Researcher: The target is an AlpA family phage regulatory protein from Marivivens, possibly a single domain of it: MRPTRIIRLKEALYRTGYTRAGWYRAMHRDPLFPQPVKLSERCIGFREADIDALIERLTTQAAEGVRDA

The starting binder is a 126-residue nanobody, numbered sequentially along the chain: QVQLVESGGGLVQAGGSLRLSCAASGRTFEDYTVGWFRQAPGKEREIVGAINGMFGSTYYADSVRGRVTISRDYAQNTVYLQMNSLKPEDTAVYYCAAAKVNDDGDIPEPDEYKYWGQGTQVTVSS

Predicted structure:
């Protein structure tokens, strides 16, 4: 198992296909949606493992014909 | 365009508490980081703290850390600055300001705040 990396919001949006608005809505509807990690006083990021898990859920939901964006 | 109006300023005794409000119109706060700034007479404006509207993460300047809390109410489109254990050195005009959330969702540098309220006076007496 590889160590979890931290990725930034821009990369998270790029990998998942979410717009910023879509991310905001999904985050508020889904308690399991990736939550930000505070990297410093001013900066946030996301655990890569949480993003990978989200992508896995999205691809499973797309195969079932349902996607919650 | 977002318009910001501060309220809640006034005269308070040292050691007391005060809650400032920053109400926004036009746009919802999820697209903006809201910063609280203050300017005492003869001094440069300084950041007090900020809250990211999208993620709710907060930043507090060292001079106020542990004494202030920033929170938001999306239904009222309002950001609050709760100040406790007030000192005469906290006497200033307090401003709220907004900056669009940047690509990485960071708390922006002070010069990136584009929209500003008119300010509210806080006076802390000994």
């Amino acid at each position: 198992m590889r160590p979890t990396r931290i990725i930034r919001l821009k990369e998270a949006l790029y990998r998942t296909g979410y717009t910023r608005a879509g991310w905001y809505r999904a985050m508020h509807r889904d308690p399991l949606f990736p939550q930000p990690v505070k990297l410093s006083e001013r900066c946030i990021g996301f655990r890569e493992a949480d993003i990978d898990a989200l992508i896995e859920r999205l691809t499973t939901q797309a195969a079932e014909g349902v996607r919650d964006a | 365009q977002v318009q910001l109006v501060e309220s809640g300023g006034g005269l308070v005794q040292a050691g007391g508490s005060l809650r400032l409000s920053c109400a926004a119109s036009g746009r919802t706060f999820e697209d903006y980081t809201v910063g609280w700034f203050r300017q005492a007479p003869g001094k440069e404006r300084e950041i007090v703290g900020a809250i990211n509207g999208m993620f709710g993460s907060t930043y507090y300047a060292d001079s106020v850390r542990g004494r202030v809390t920033i929170s938001r109410d999306y239904a009222q489109n309002t950001v609050y600055l709760q100040m406790n254990s007030l000192k005469p050195e906290d006497t200033a005009v307090y401003y709220c300001a907004a900056a669009k959330v940047n690509d990485d969702g960071d708390i922006p540098e002070p010069d990136e705040y584009k929209y500003w309220g008119q300010g509210t006076q806080v006076t802390v007496s000994s």

What does the site look like?

Modeller: The target offers a hydrophobic patch of Leu9, Trp23, Tyr24, Met27, Pro36, Ile44 and Phe46, along with charged residues including Arg8, Lys10, Arg20, Glu41 and Arg42. The nanobody's CDR2 covers the patch, while CDR3 meets the basic residues. All structures and binding outcomes here are computed predictions, with nothing measured.

Researcher: Call the best design so far the parent. In the binder's CDR2, Met54 lies against the target's Arg20, Trp23 and Tyr24. What does Met54→Phe do?

Modeller: Predicted affinity decreases, so the parent stays. The mutant has no reliable bound structure. A rigid ring may fit this version of the loop less easily than flexible methionine.

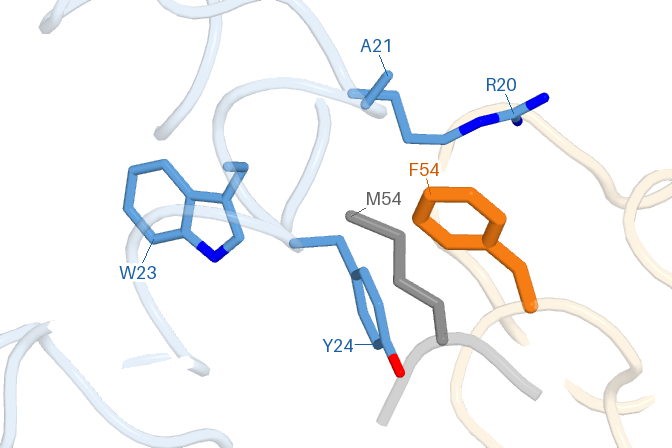
Met54→Phe near Arg20, Trp23 and Tyr24, with the old side chain gray, the new one orange and target residues blue. In every panel, a dashed line is a polar contact in that particular model; a bond that most other predictions lack is treated as absent in the text.

Researcher: Asp104 in CDR3 touches the target's Arg8 and hydrogen-bonds to its Lys10 backbone. What about Asp104→Gly?

Modeller: That is expected to hurt, and the binding mode becomes uncertain. Glycine leaves no side chain to meet Arg8 and may loosen the loop.

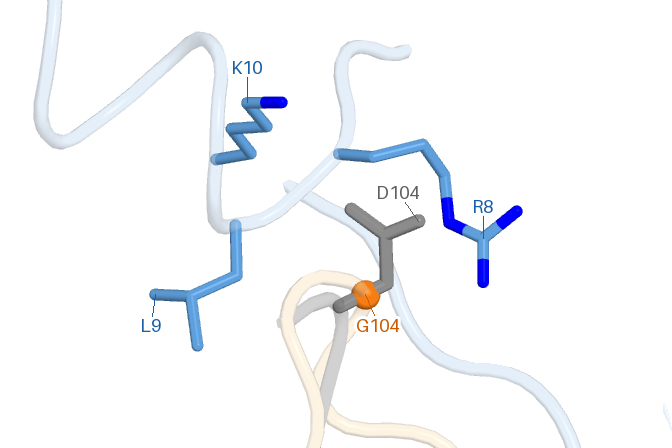
Asp104→Gly beside the target's Arg8, Leu9 and Lys10.

Researcher: Ile107, also in CDR3, rests against the target's Arg42, and their backbones share a hydrogen bond. How does Ile107→Tyr fare?

Modeller: It scores below the parent, with no dependable placement. The larger ring could disturb that backbone pairing.

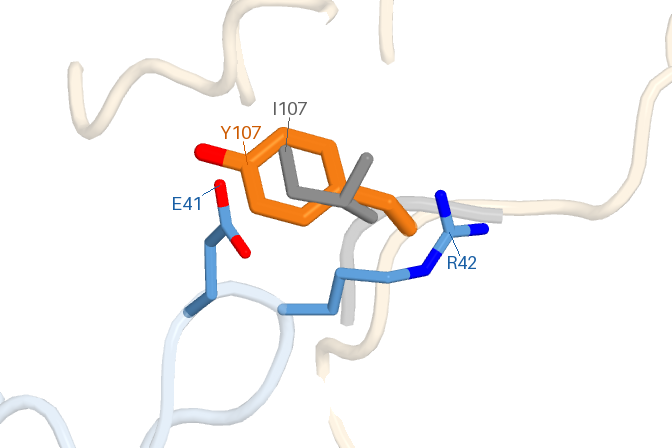
Ile107→Tyr with the target's Glu41 and Arg42.

Researcher: Phe55 in CDR2 nestles among the target's Leu9, Trp23, Met27, Pro36, Ile44 and Phe46. And Phe55→Tyr?

Modeller: Predicted binding is weaker, and the complex is poorly defined. This nonpolar pocket probably offers little room and no good partner for an added hydroxyl.

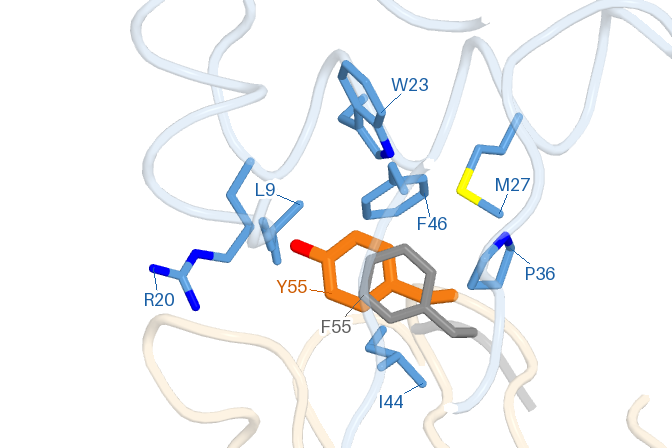
Phe55→Tyr among target residues including Leu9, Trp23, Met27 and Phe46.

Researcher: What about Ile107→Leu, at the binder position paired with the target's Arg42?

Modeller: The mutant is predicted to bind more weakly, and its orientation is unresolved. Leucine is the same size, so shape may matter: isoleucine branches next to the backbone, which favors an extended conformation suited to such pairing.

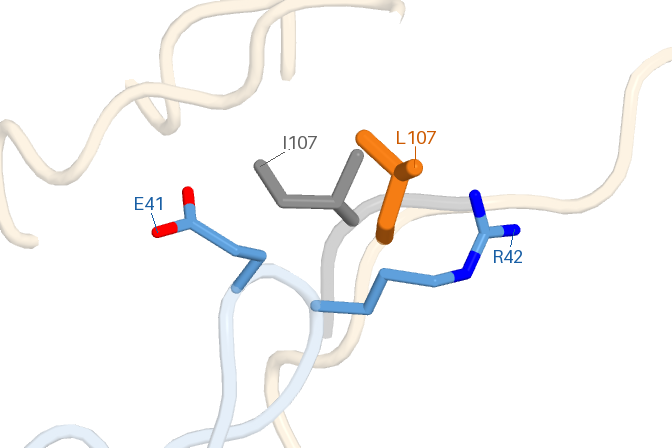
Ile107→Leu near the target's Glu41 and Arg42.

Researcher: Back to Met54, against the target's Arg20, Trp23 and Tyr24. What happens with Met54→Gln?

Modeller: Predicted affinity falls, and no trustworthy complex emerges. Glutamine has similar reach, but its polar amide is probably a poorer neighbor for the aromatic rings.

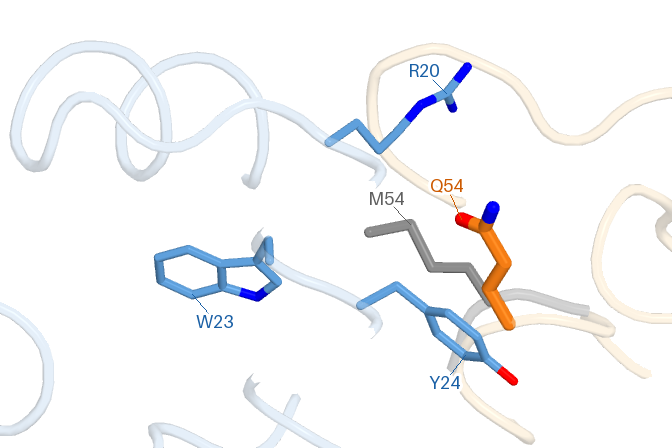
Met54→Gln facing the target's Arg20, Trp23 and Tyr24.

Researcher: And Met54→Lys, among the same neighbors?

Modeller: This scores below the parent too, without a settled arrangement. Lysine can interact well with aromatic rings, but here its positive charge would likely sit close to the target's Arg20.

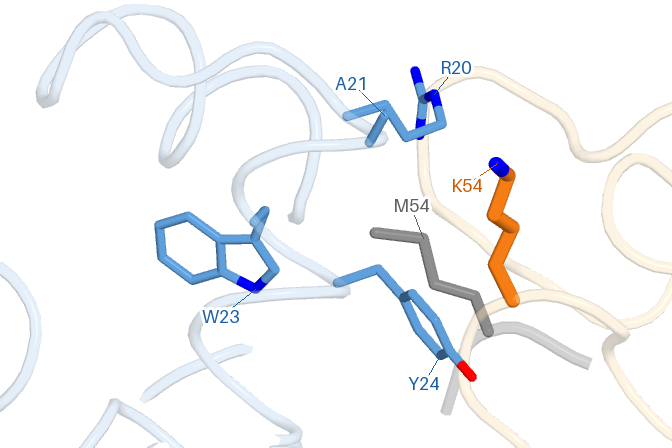
Met54→Lys alongside the target's Arg20, Ala21, Trp23 and Tyr24.

Researcher: Suppose we combine Met54→Trp, Asp104→Tyr and Ile107→Gln. The old residues meet the target's Arg20, Trp23 and Tyr24, its Arg8 and Lys10, and its Arg42, respectively.

Modeller: The combination is expected to hurt. The model cannot place this mutant with confidence, and no single mutation can be blamed when three contact points change together.

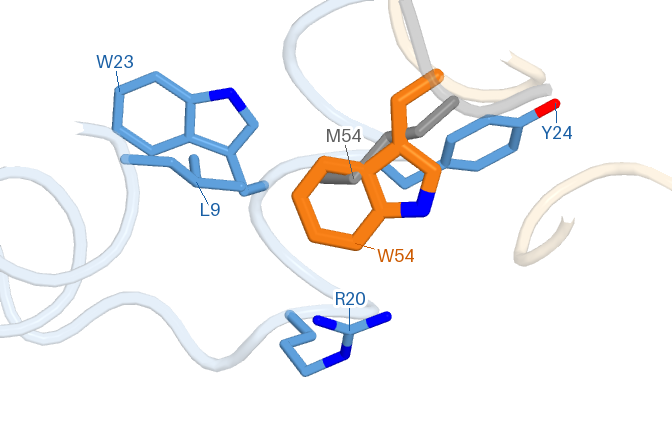
Met54→Trp near the target's Leu9, Arg20, Trp23 and Tyr24.

Researcher: Glu30 in CDR1 touches the target's Tyr24, and Asp103 in CDR3 pairs backbone to backbone with its Lys10. What of Glu30→Leu with Asp103→Ile?

Modeller: Predicted binding weakens and the docking is uncertain, so the starting design remains the parent. Removing two acids near a basic surface could be costly, though their effects cannot be separated.

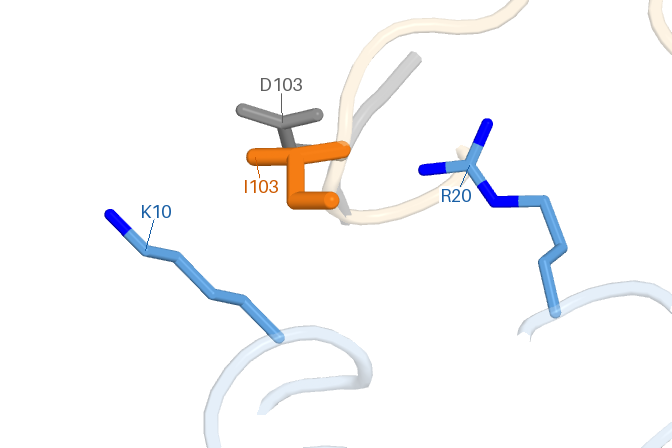
Asp103→Ile with the target's Lys10 and Arg20.

Researcher: Ser57 in CDR2 only grazes the target's Ile44. What does Ser57→Thr give?

Modeller: Predicted affinity increases, and this mutant becomes the parent. Thr57 makes firmer contact with Ile44. Its extra methyl group probably fills a little space at the hydrophobic patch while the hydroxyl is retained.

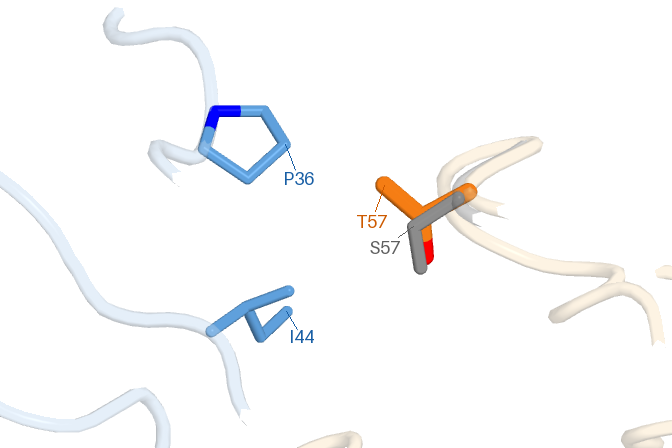
Ser57→Thr beside the target's Pro36 and Ile44.

Researcher: Val101 in CDR3 hydrogen-bonds through its backbone to the target's Arg20. How about Val101→Met?

Modeller: It is predicted to bind more tightly and is carried forward. Met101 lies along Arg20, and the longer side chain plausibly covers more of the arginine's hydrocarbon stem. Elsewhere, the binder's Asp104 gains a hydrogen bond to the target's Leu9 backbone, while Asp106 loses one to the Ile44 backbone.

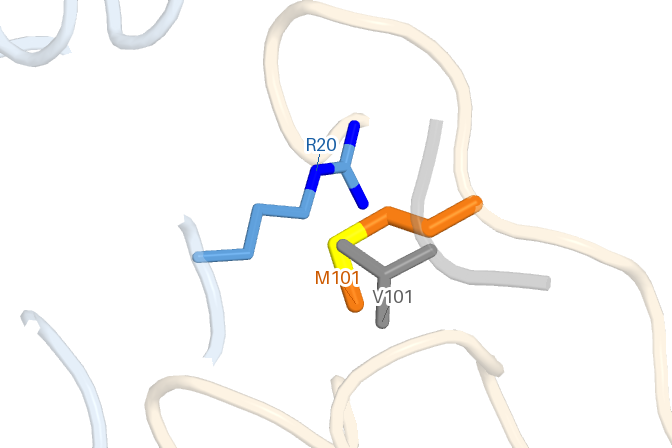
Val101→Met next to the target's Arg20.

Researcher: Asp104 now touches the target's Arg8, forms a salt bridge with it, and hydrogen-bonds to the Leu9 and Lys10 backbones. What does Asp104→Tyr do alone?

Modeller: It scores above the parent and replaces it. Tyr104 gives up those polar bonds and leans against Arg8 and Lys10. A broad ring may suit their long side chains, offering surface that glycine lacks. The earlier triple mutant evidently said little about this mutation by itself.

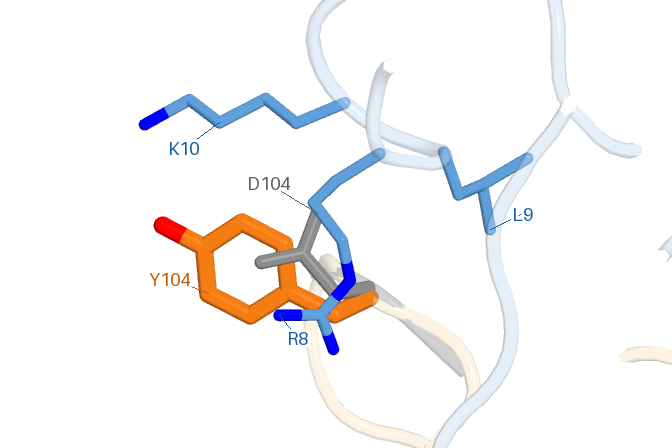
Asp104→Tyr by the target's Arg8, Leu9 and Lys10.

Researcher: Asp106 in CDR3 also has a salt bridge to the target's Arg8. What about Asp106→Leu?

Modeller: Predicted affinity drops sharply, and no credible bound structure remains. Leucine cannot form that bridge. With Asp104 already replaced, Arg8 may depend on Asp106 to balance its charge.

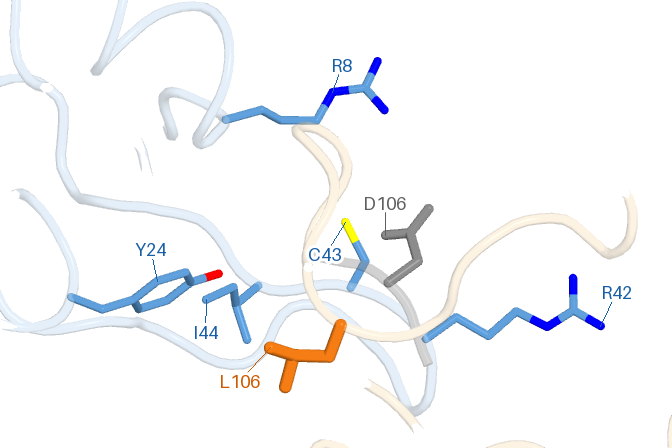
Asp106→Leu amid target residues including Arg8, Arg42, Cys43 and Ile44.

Researcher: Consider Phe55→Met, Asp103→Tyr and Glu109→Gly together. Phe55 fills the target's hydrophobic pocket. Asp103 lies against Lys10, with both a backbone bond and a salt bridge, and Glu109 in CDR3 forms a salt bridge with Arg42.

Modeller: Predicted binding is far weaker, with the complex unresolved, so we keep the parent. Losing the pocket's ring and both charge pairs is a likely explanation, but their shares are unknown.

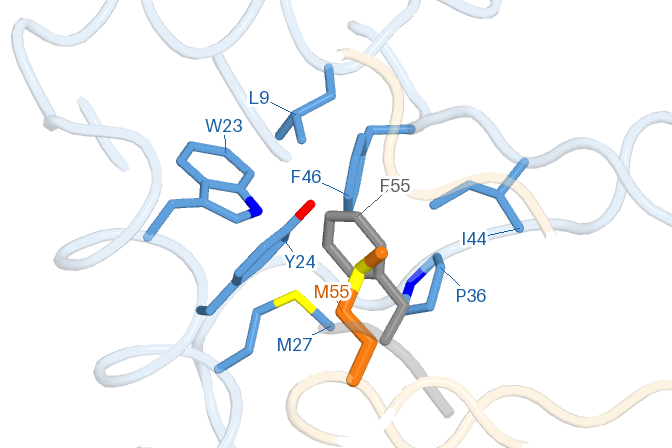
Phe55→Met among target residues including Leu9, Trp23, Met27 and Phe46.

Researcher: What about Glu30→Arg with Met54→Phe? Glu30 touches the target's Tyr24, and Met54 its Arg20, Trp23 and Tyr24.

Modeller: Predicted affinity is about the same, and the parent stays. Both positions keep their neighbors, and Phe54 also reaches Met27. The binder's Asp106 picks up the target's Cys43, but Phe55 loses Trp23, so gains and losses may cancel.

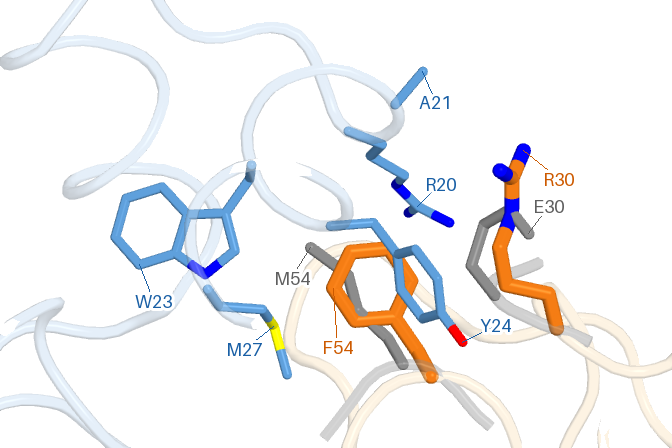
Met54→Phe and Glu30→Arg around the target's Arg20, Trp23, Tyr24 and Met27.

Researcher: And Glu30→Arg with Thr33→Val and Pro110→Ser? Glu30 meets the target's Tyr24, Thr33 in CDR1 has no lasting target contact, and Pro110 in CDR3 just brushes Arg42.

Modeller: This set is expected to help, and all three carry forward. Arg30 touches Ala21 as well as Tyr24, and the binder's Tyr59 gains a hydrogen bond to Arg42. Neither Val33 nor Ser110 holds a steady target contact. They might adjust the loops, but no one mutation can take the credit.

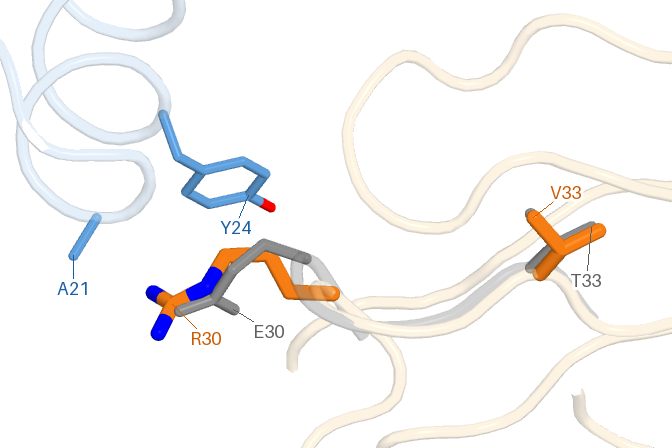
Glu30→Arg and Thr33→Val, with the target's Ala21 and Tyr24.

Researcher: Arg30 now contacts the target's Ala21 and Tyr24. Tyr59 in CDR2 lies against Glu41 and Arg42, hydrogen-bonding to the latter. What follows from Arg30→Asp plus Tyr59→Phe?

Modeller: Predicted binding is essentially unchanged, so neither is kept. Asp30 retains only Tyr24, and Phe59 keeps its neighbors without the hydrogen bond. The target's Arg20 trades a salt bridge with the binder's Asp103 for one with Asp31. Position 30 does not seem to require a positive charge.

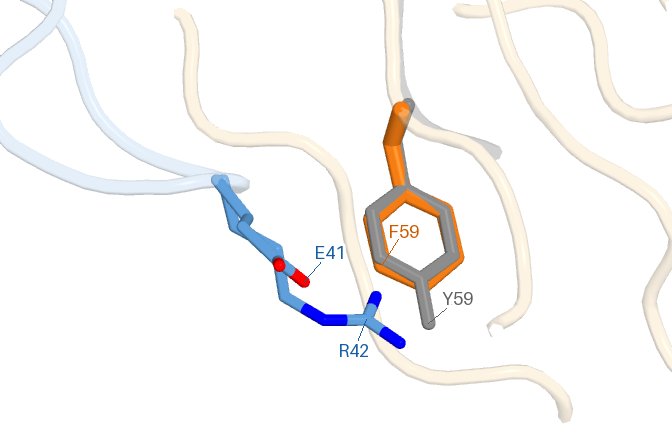
Tyr59→Phe with the target's Glu41 and Arg42.

Researcher: Gly53 in CDR2 makes only glancing contact with the target's Tyr24, while Met54 still meets Arg20, Trp23 and Tyr24. How does Gly53→Leu with Met54→Phe do?

Modeller: The pair is predicted to bind more tightly and becomes the parent. Phe54 adds Met27 to those neighbors, the binder's Phe55 loses Trp23, and Leu53 has no consistent target contact. Phe54 scored below the starting design when alone and level with its parent alongside Arg30, so its value seems to depend on context. Leu53 might shape the loop to suit it, but the contacts do not settle that.

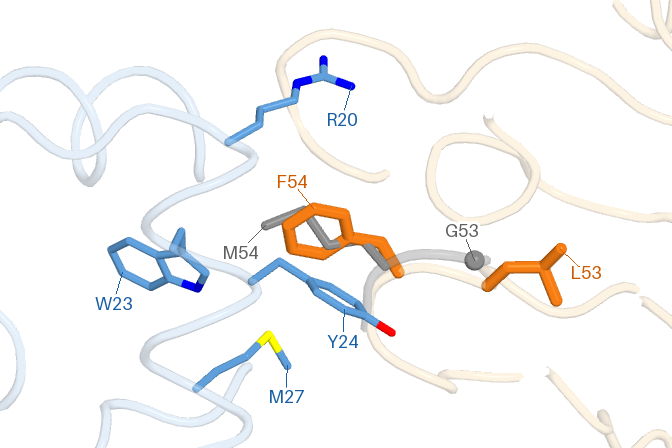
Met54→Phe and Gly53→Leu near the target's Arg20, Trp23, Tyr24 and Met27.

Researcher: What about Tyr59→Phe alone? Tyr59 still touches the target's Glu41 and Arg42 and hydrogen-bonds to Arg42.

Modeller: It scores about level with the parent, which stays. Phe59 keeps both neighbors and loses the hydrogen bond, suggesting that the hydroxyl adds little.

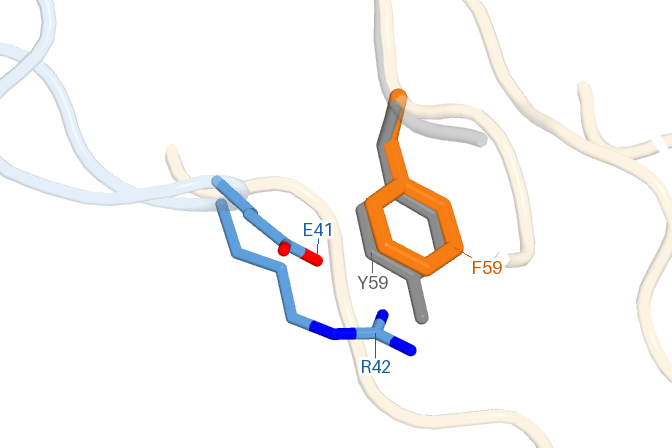
Tyr59→Phe against the target's Glu41 and Arg42.

Researcher: Which design is best overall?

Modeller: The current parent, which carries Glu30→Arg, Thr33→Val, Gly53→Leu, Met54→Phe, Ser57→Thr, Val101→Met, Asp104→Tyr and Pro110→Ser. Its predicted binding is far stronger than the starting design's, and its interface is modelled with confidence. Its sequence is: QVQLVESGGGLVQAGGSLRLSCAASGRTFRDYVVGWFRQAPGKEREIVGAINLFFGTTYYADSVRGRVTISRDYAQNTVYLQMNSLKPEDTAVYYCAAAKMNDYGDIPESDEYKYWGQGTQVTVSS

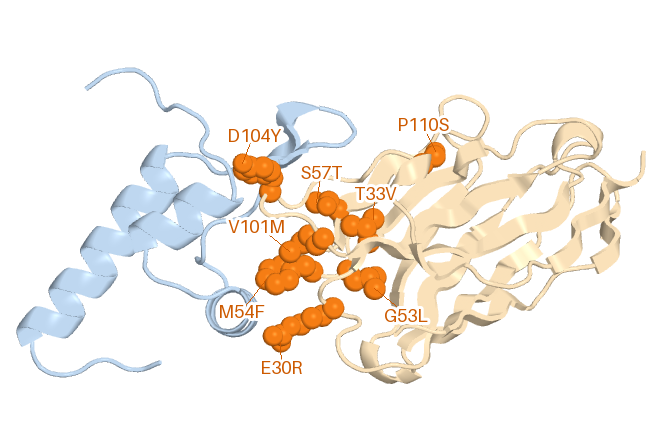
The whole final complex, with the target pale blue, the binder pale orange and side chains that differ from the start as orange spheres.

Researcher: So what does this target want from a binder?

Modeller: The predictions favor a hydrophobic CDR2, with Phe55 in the pocket, threonine at 57, and a nonpolar residue at 54 against the target's Trp23 and Tyr24. That can be methionine or, in the improved design with Leu53, phenylalanine. In CDR3 they favor broad or long uncharged side chains along the target's basic residues: Met101 on Arg20, and Tyr104 on Arg8 and Lys10. Ile107 keeps the backbone pairing with Arg42.

They also favor keeping acids opposite those basic residues. Asp106 facing Arg8 is the clearest case, while the evidence for Asp103 and Glu109 comes only from combined mutations. The charge at 30 and the hydroxyl at 59 appear more negotiable. The changes to avoid, on these predictions, are a hydroxyl on the ring at 55, glutamine or lysine at 54, glycine at 104, leucine at 106, and leucine or tyrosine at 107.